# Side-chain changes at the interface of a nanobody with a PadR-like regulator

The target is a bacterial transcriptional regulator of the PadR-like family.

Target sequence: MATKALIAASTKPMVLSILSYGENYGYNIIQEVERMSGGELQWTDAMLYPVLKRMEKEKLISSRWVKTESGRKRKYYKITDTGRAKLTEEKTQWLNVNTIFESLWGNQDRLSLTEIQIPIQ

Starting nanobody (VHH), numbered sequentially along the chain: QVQLVETGGGLVQPGGSLKLSCAASGSISSILQMGWYRQAPGKQRELVATMFWDDSTYSEDSVKGRFTISRDNAKNTVYLQMNSLKPEDTAVYYCNAEVHGGRLRDYWGQGTQVTVSS

Folding the sequences together gives this model.
């Protein structure tokens, strides 16, 4: 289970990534995150909607009312140009950290002494 | 679970006003959206106005400018101020609360009658 700090730090870039593929509404965003994470990330309304409100205030996303076939109105969110620029920045930062961890963990998870010994033996 | 109680319906003359209230209780922190639907005799239930968690609102064209949705500071009671009432506004008005939390669920009140006639 991911820590609260990791979830909080990753929510904005995950939302921007999902919306970069098209408009979406909060319930479906929660379901997509759960599906893609194999159930490891089970976001709640209480966690997601304050983030969406703040992202809209920062102009990273915008919203509009969309009529569903059931006659209901749902609030859909769309990534803005500013949001796409922020997503690019977020991607770079997360990938850089991941690269550092892969290097550190790869050194600790050395393949085998056989592979090391073959080139020098 | 969410329970909804509507108040404020009644009989009013054309051109009059009414204010409906819908108080939510129970697991209200999970409510995403609250609003009103109405159903006139022989007609399908239709959306009137709704308010989203972020205080944004939507109203159907037939009531824009006449009906205003609002809520209290605690966000567990929504109001529908209905002005310039017309006979075609006669209906049972139902409060609705929509919740998420990984499941789409609706909760409905029992309804309150609004009758506009001279």
């Amino acid at each position: 289970m991911a820590t609260k700090a990791l979830i909080a730090a990753s929510t904005k870039p995950m939302v921007l990534s999902i919306l970069s593929y098209g408009e979406n509404y909060g319930y479906n965003i929660i379901q997509e995150v759960e599906r893609m994470s194999g159930g490891e990330l089970q976001w709640t309304d209480a966690m997601l909607y304050p983030v969406l409100k703040r992202m809209e205030k920062e102009k990273l996303i915008s919203s509009r009312w969309v009529k569903t076939e059931s006659g209901r109105k749902r609030k859909y969110y769309k990534i803005t140009d500013t949001g796409r620029a922020k997503l690019t920045e977020e991607k770079t930062q997360w990938l850089n950290v991941n690269t550092i961890f892969e290097s550190l963990w790869g050194n600790q998870d050395r393949l085998s002494l056989t592979e090391i010994q073959i080139p020098i033996q | 679970q969410v329970q909804l109680v509507e108040t404020g319906g009644g009989l009013v003359q054309p051109g009059g006003s009414l204010k409906l209230s819908c108080a939510a209780s129970g697991s209200i922190s999970s409510i995403l959206q609250m609003g009103w639907y109405r159903q006139a005799p022989g007609k399908q239930r239709e959306l009137v106005a709704t308010m989203f968690w972020d205080d944004s609102t939507y109203s159907e064209d037939s009531v824009k400018g006449r009906f205003t949705i609002s809520r209290d500071n605690a966000k567990n009671t929504v109001y529908l101020q209905m002005n310039s009432l017309k006979p075609e506004d006669t209906a049972v008005y139902y409060c609705n609360a929509e919740v998420h939390g990984g499941r789409l669920r609706d909760y409905w009140g029992q309804g309150t009658q609004v009758t506009v006639s001279s």

All structures and binding outcomes described here are computed predictions, unsupported by any measurement.

## 1. F52R

The mutation F52R, in the nanobody's CDR2, reduces predicted binding. Phe52 lies against Tyr49, Trp65 and Lys75 of the target, whereas the arginine variant cannot be placed with confidence. A positive charge probably sits poorly between aromatic rings and a lysine. The starting sequence remains the working design.

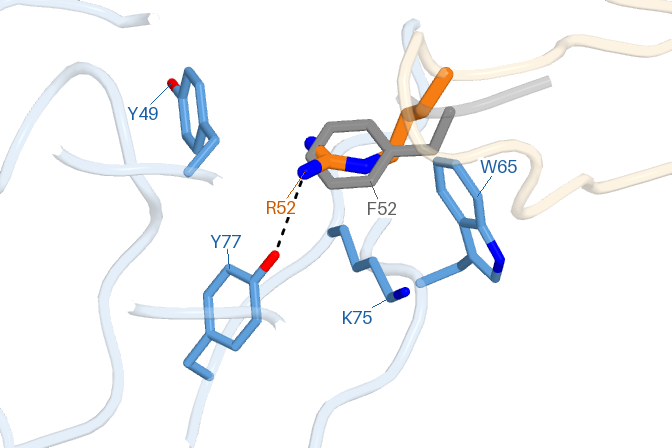
F52R is shown with the old side chain in gray, the new one in orange, and target residues Tyr49, Trp65, Lys75 and Tyr77 in blue. Throughout, dashed lines are the polar contacts of just the one model drawn; the description keeps to bonds found in a majority of the models.

## 2. S56G

Predicted affinity decreases with S56G in CDR2. Ser56 forms a hydrogen bond with target Lys75, and no reliable complex emerges with glycine. Both the missing hydroxyl and a more flexible backbone could contribute. Serine is retained.

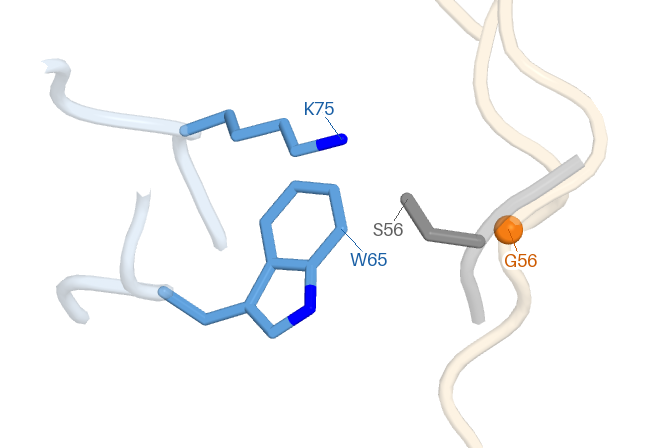
S56G is shown beside target Trp65 and Lys75.

## 3. R103L

In CDR3, R103L reduces predicted binding and is discarded. Arg103 only grazes target Tyr27, yet the leucine variant has no dependable binding mode. So marginal a contact does not explain the loss.

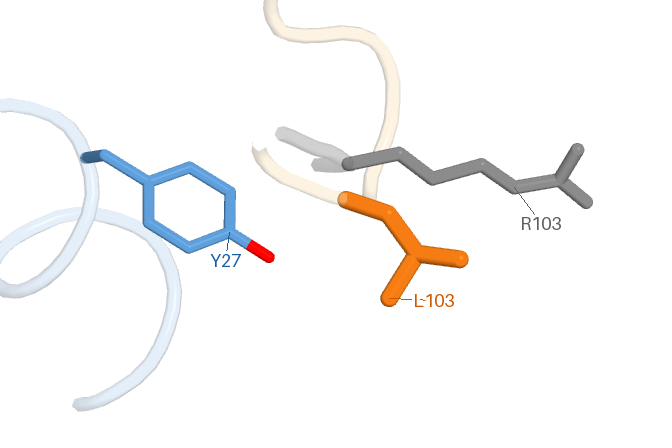
R103L is shown with target Tyr27.

## 4. G102R

Predicted affinity increases with the neighbouring CDR3 mutation G102R. Gly102 scarcely reaches target Tyr27 and Gln31, while arginine forms a salt bridge with target Glu34 and a hydrogen bond with Gln42. The gain plausibly comes from a long, charged side chain engaging polar groups that glycine cannot reach. Arg102 enters the working design.

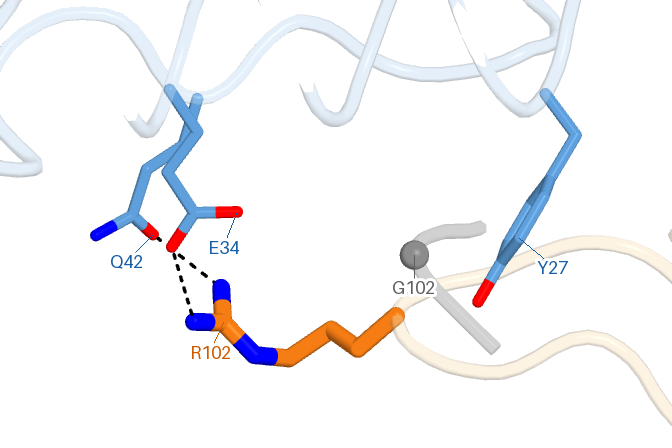
G102R is shown among target Tyr27, Glu34 and Gln42.

## 5. F52N

F52N in CDR2 leaves predicted binding essentially unchanged. Asparagine keeps the contact with target Trp65 but gives up those with Tyr49 and Lys75. Nanobody Gln33 and Thr57 also lose their contacts with Trp65.

In exchange, nanobody Glu98 packs against target Arg72, Gly101 gains a backbone hydrogen bond to target Tyr27, and Asp54 is no longer close to the like charge of target Glu56. These changes may cancel. Phe52 stays.

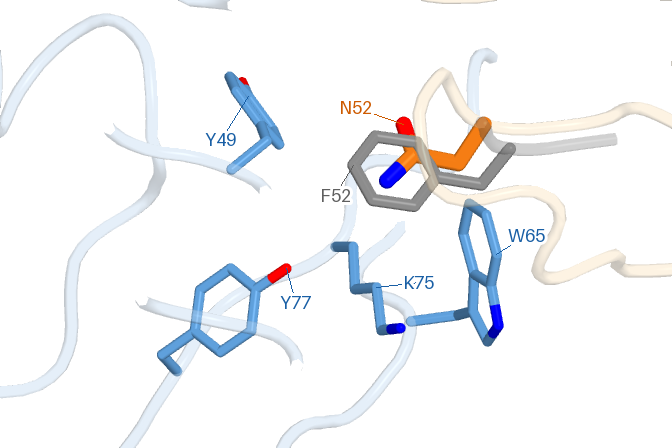
F52N is shown with target Tyr49, Trp65, Lys75 and Tyr77.

## 6. W53F

Predicted affinity holds about steady with W53F in CDR2. Tryptophan rests on target Pro50 in the working design, and phenylalanine rests on the adjacent Tyr49. One hydrophobic contact on this helix appears to substitute for another. The mutation is not adopted.

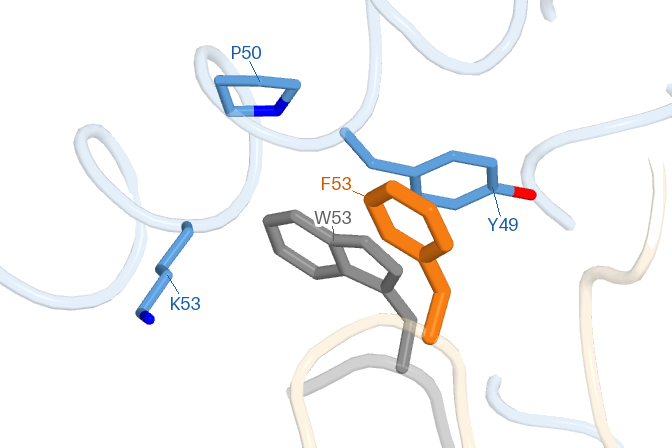
W53F is shown near target Tyr49, Pro50 and Lys53.

## 7. E98Q

The CDR3 mutation E98Q sharply reduces predicted binding. Glu98 forms salt bridges with target Arg72 and Arg74, and the glutamine variant yields no credible complex. Because glutamine has nearly the same shape but is neutral, the negative charge is probably what matters. Glutamate is kept.

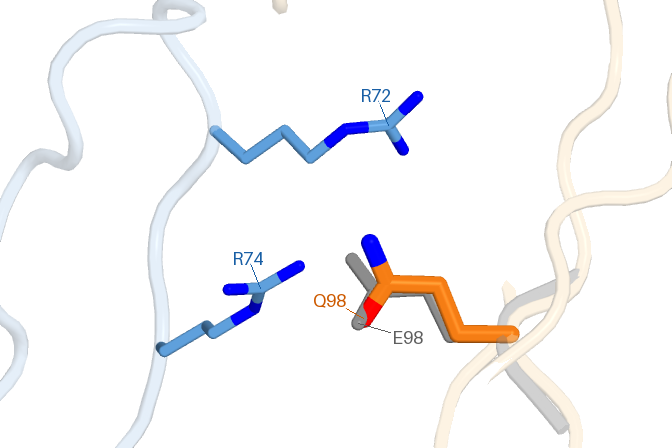
E98Q is shown with target Arg72 and Arg74, with the variant laid onto the earlier design's pose.

## 8. W53R

With W53R in CDR2, predicted affinity decreases, so tryptophan remains. Arginine contacts target Tyr49 instead of Pro50, and nanobody Gln33 and Thr57 lose their contacts with target Trp65. Similar changes are tolerated separately in steps 5 and 6, so the charge itself may be responsible, perhaps because target Lys53 is nearby.

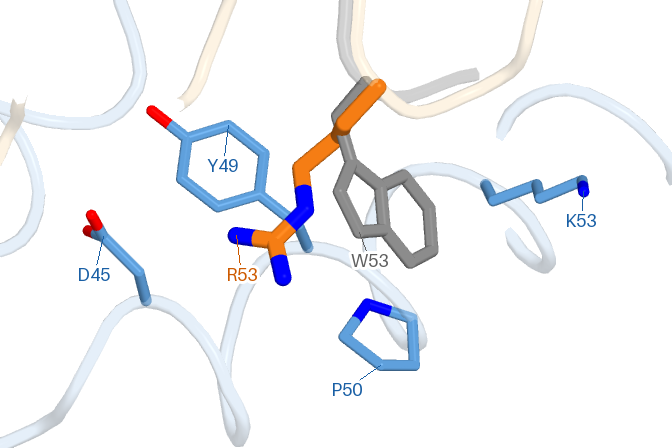
W53R is shown with target Asp45, Tyr49, Pro50 and Lys53.

## 9. L32A

Predicted binding is improved by L32A in CDR1. Leucine touches target Asp45 and Tyr49, whereas alanine touches only Tyr49. Removing a bulky nonpolar group from beside a carboxylate may relieve crowding or leave the charge better solvated, although the contacts alone do not establish this. Ala32 joins Arg102 in the working design.

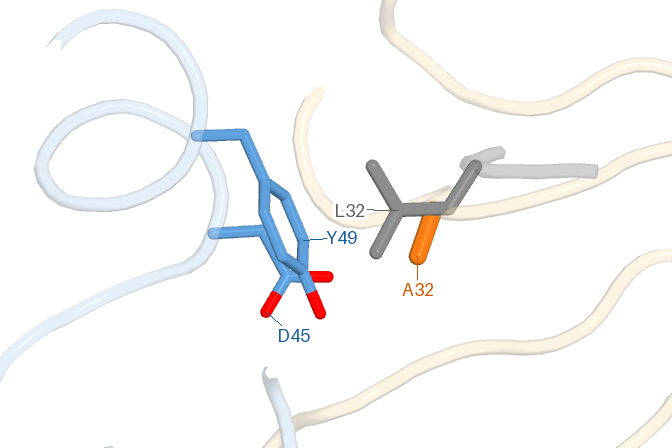
L32A is shown beside target Asp45 and Tyr49.

## 10. D106F

Predicted affinity decreases steeply with D106F in CDR3. Asp106 forms a salt bridge with target Arg72, and with phenylalanine the nanobody's placement becomes uncertain. Together with step 7, this suggests that the target's basic strand needs acidic partners, though the ring's bulk may also interfere. Aspartate is retained.

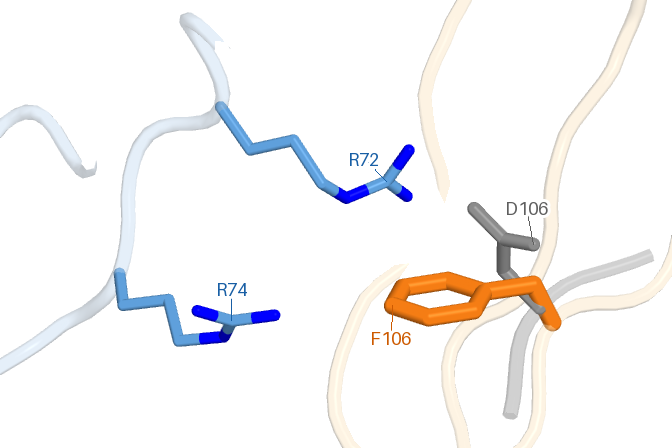
D106F is shown with target Arg72 and Arg74.

## 11. L104S

L104S, also in CDR3, reduces predicted binding and is set aside. Both residues pack against target Tyr27 and make a backbone hydrogen bond to it. Elsewhere, nanobody Arg102 loses a backbone hydrogen bond to target Gln31, while Trp53 and His100 gain contacts with target Ala46 and Asp45, respectively. These mixed changes give no clear cause, but serine presumably covers the aromatic ring less well than leucine.

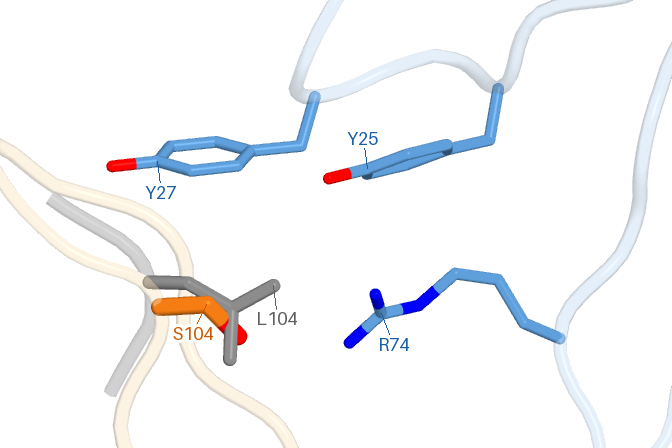
L104S is shown among target Tyr25, Tyr27 and Arg74.

## 12. W53V

Predicted binding is about the same after W53V in CDR2. Tryptophan now spans target Tyr49, Pro50 and Lys53, while valine reaches only Tyr49. Nanobody Ala32 also loses its contact with Tyr49, and Arg102 its backbone hydrogen bond to target Gln31. With valine and phenylalanine tolerated but arginine penalized, nonpolar character seems more important here than size. The working design keeps Trp53.

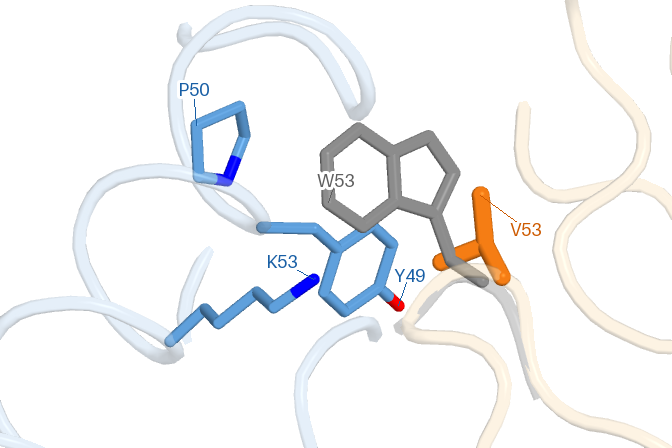
W53V is shown near target Tyr49, Pro50 and Lys53.

## 13. H100R

H100R in CDR3 brings a large decrease in predicted affinity. His100 lies against target Tyr27, hydrogen-bonds to Tyr49 and makes a backbone hydrogen bond with Asp45. No trustworthy arrangement is found for the arginine variant. A compact polar ring may fit this junction in a way that a long cationic chain cannot. Histidine stays.

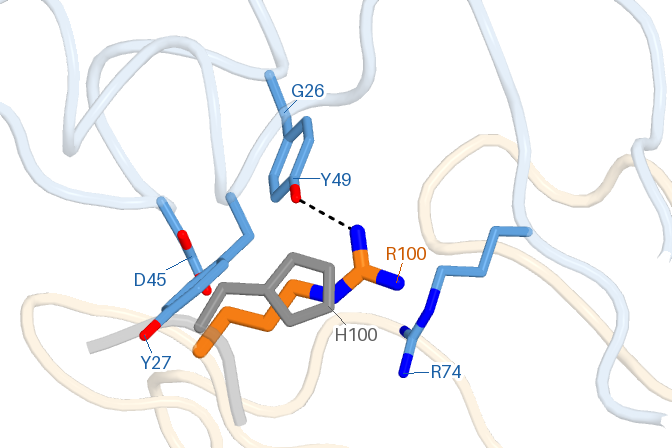
H100R is shown with target Gly26, Tyr27, Asp45, Tyr49 and Arg74.

## 14. F52L

The CDR2 mutation F52L increases predicted affinity and is carried forward. Leucine preserves the packing against target Tyr49 and Lys75 but not Trp65, and nanobody Ala32 and Gln33 lose their packing against Tyr49 and Trp65, respectively.

Meanwhile, nanobody Trp53 reaches target Ala46, and His100 gains a hydrogen bond to target Asp45. Nanobody Asp54 makes a backbone hydrogen bond with target Lys53 and no longer lies close to target Glu56. A smaller hydrophobic residue may let the surrounding loops settle more favorably. Asparagine, though also smaller, lacks the packing that leucine keeps, while arginine adds length and charge.

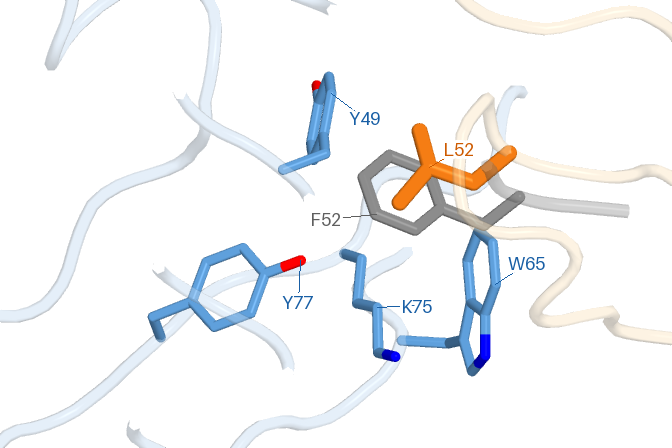
F52L is shown with target Tyr49, Trp65, Lys75 and Tyr77.

## 15. T50A

Predicted binding is reduced by T50A in CDR2. Threonine packs against target Trp65, which alanine hardly reaches. Nanobody Gln33 regains contact with that ring, but apparently cannot make up for the shorter side chain. Thr50 is retained.

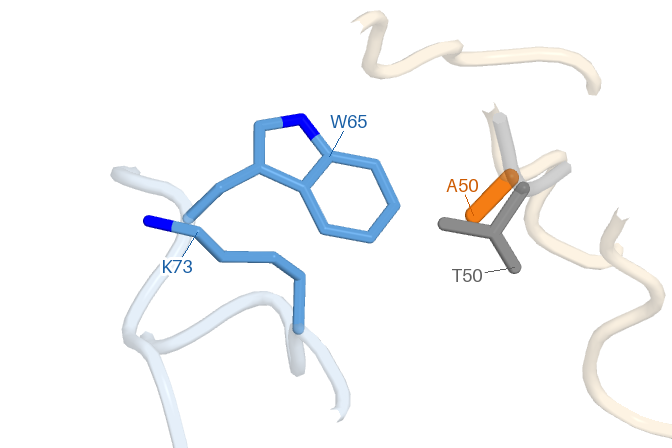
T50A is shown beside target Trp65 and Lys73.

## 16. Y58F

Y58F in CDR2 has no appreciable effect on predicted affinity. Phenylalanine maintains the packing against target Trp65 and Lys73 but lacks tyrosine's hydrogen bond to Lys73. The ring therefore seems to contribute more than the hydroxyl. The working design keeps tyrosine.

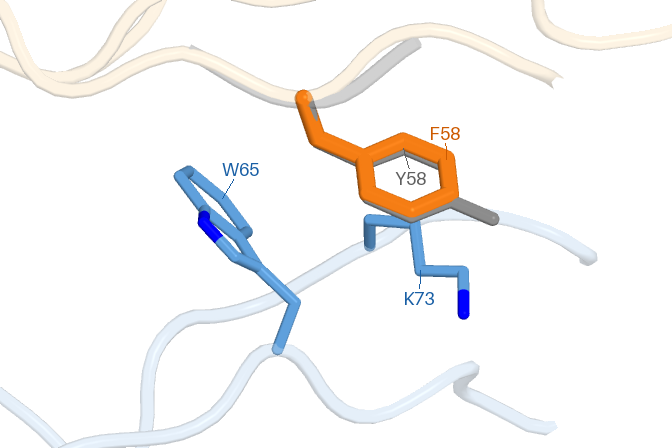
Y58F is shown with target Trp65 and Lys73.

## 17. G101S

With G101S in CDR3, predicted binding is effectively unchanged. Glycine's backbone hydrogen bond to target Tyr27 gives way to glancing contacts with Tyr27 and Gln31, suggesting that this bond is dispensable. The mutation is not carried forward.

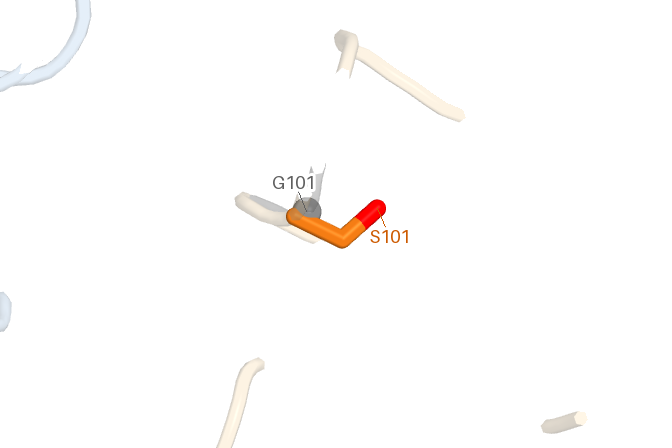
G101S is shown with no target residue close enough to be drawn.

## The resulting design and the target's preferences

The best design carries L32A/F52L/G102R. Its predicted binding is greatly improved over that of the starting nanobody, and its interface is modelled with moderate confidence.

Final sequence: QVQLVETGGGLVQPGGSLKLSCAASGSISSIAQMGWYRQAPGKQRELVATMLWDDSTYSEDSVKGRFTISRDNAKNTVYLQMNSLKPEDTAVYYCNAEVHGRRLRDYWGQGTQVTVSS

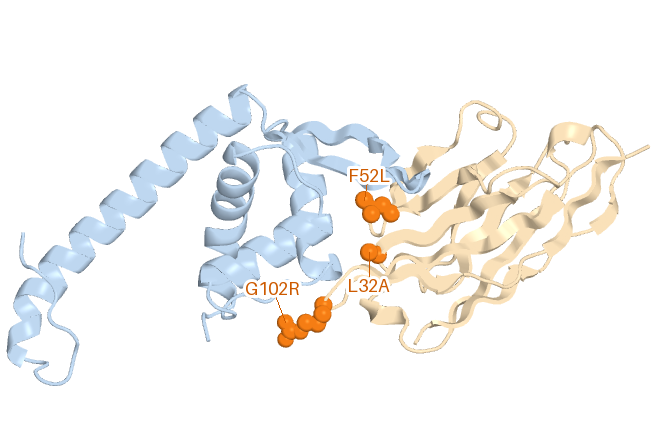
The final complex is shown with the target in pale blue, the nanobody in pale orange, and the L32A/F52L/G102R side chains as orange spheres.

The predictions favor a CDR3 that complements the target's charges, with acidic Glu98 and Asp106 facing the target's Arg72 and Arg74 patch, and Arg102 reaching target Glu34. They also favor histidine at nanobody position 100 and leucine at 104, both against target Tyr27. Removing either acidic charge or replacing His100 with arginine carries the largest predicted penalties. Arg103 is preferred to leucine, for reasons the contacts leave open.

Around target Tyr49, Trp65 and Lys75, the predictions favor uncharged packing without excess bulk. On the nanobody this means alanine at 32, leucine at 52, a nonpolar residue of variable size at 53, and threonine rather than alanine at 50. Either tyrosine or phenylalanine serves at 58, and Ser56 supplies a polar partner for target Lys75. Arginine at 52 or 53 is disfavored, as is trimming the side chains at 50, 56 or 104.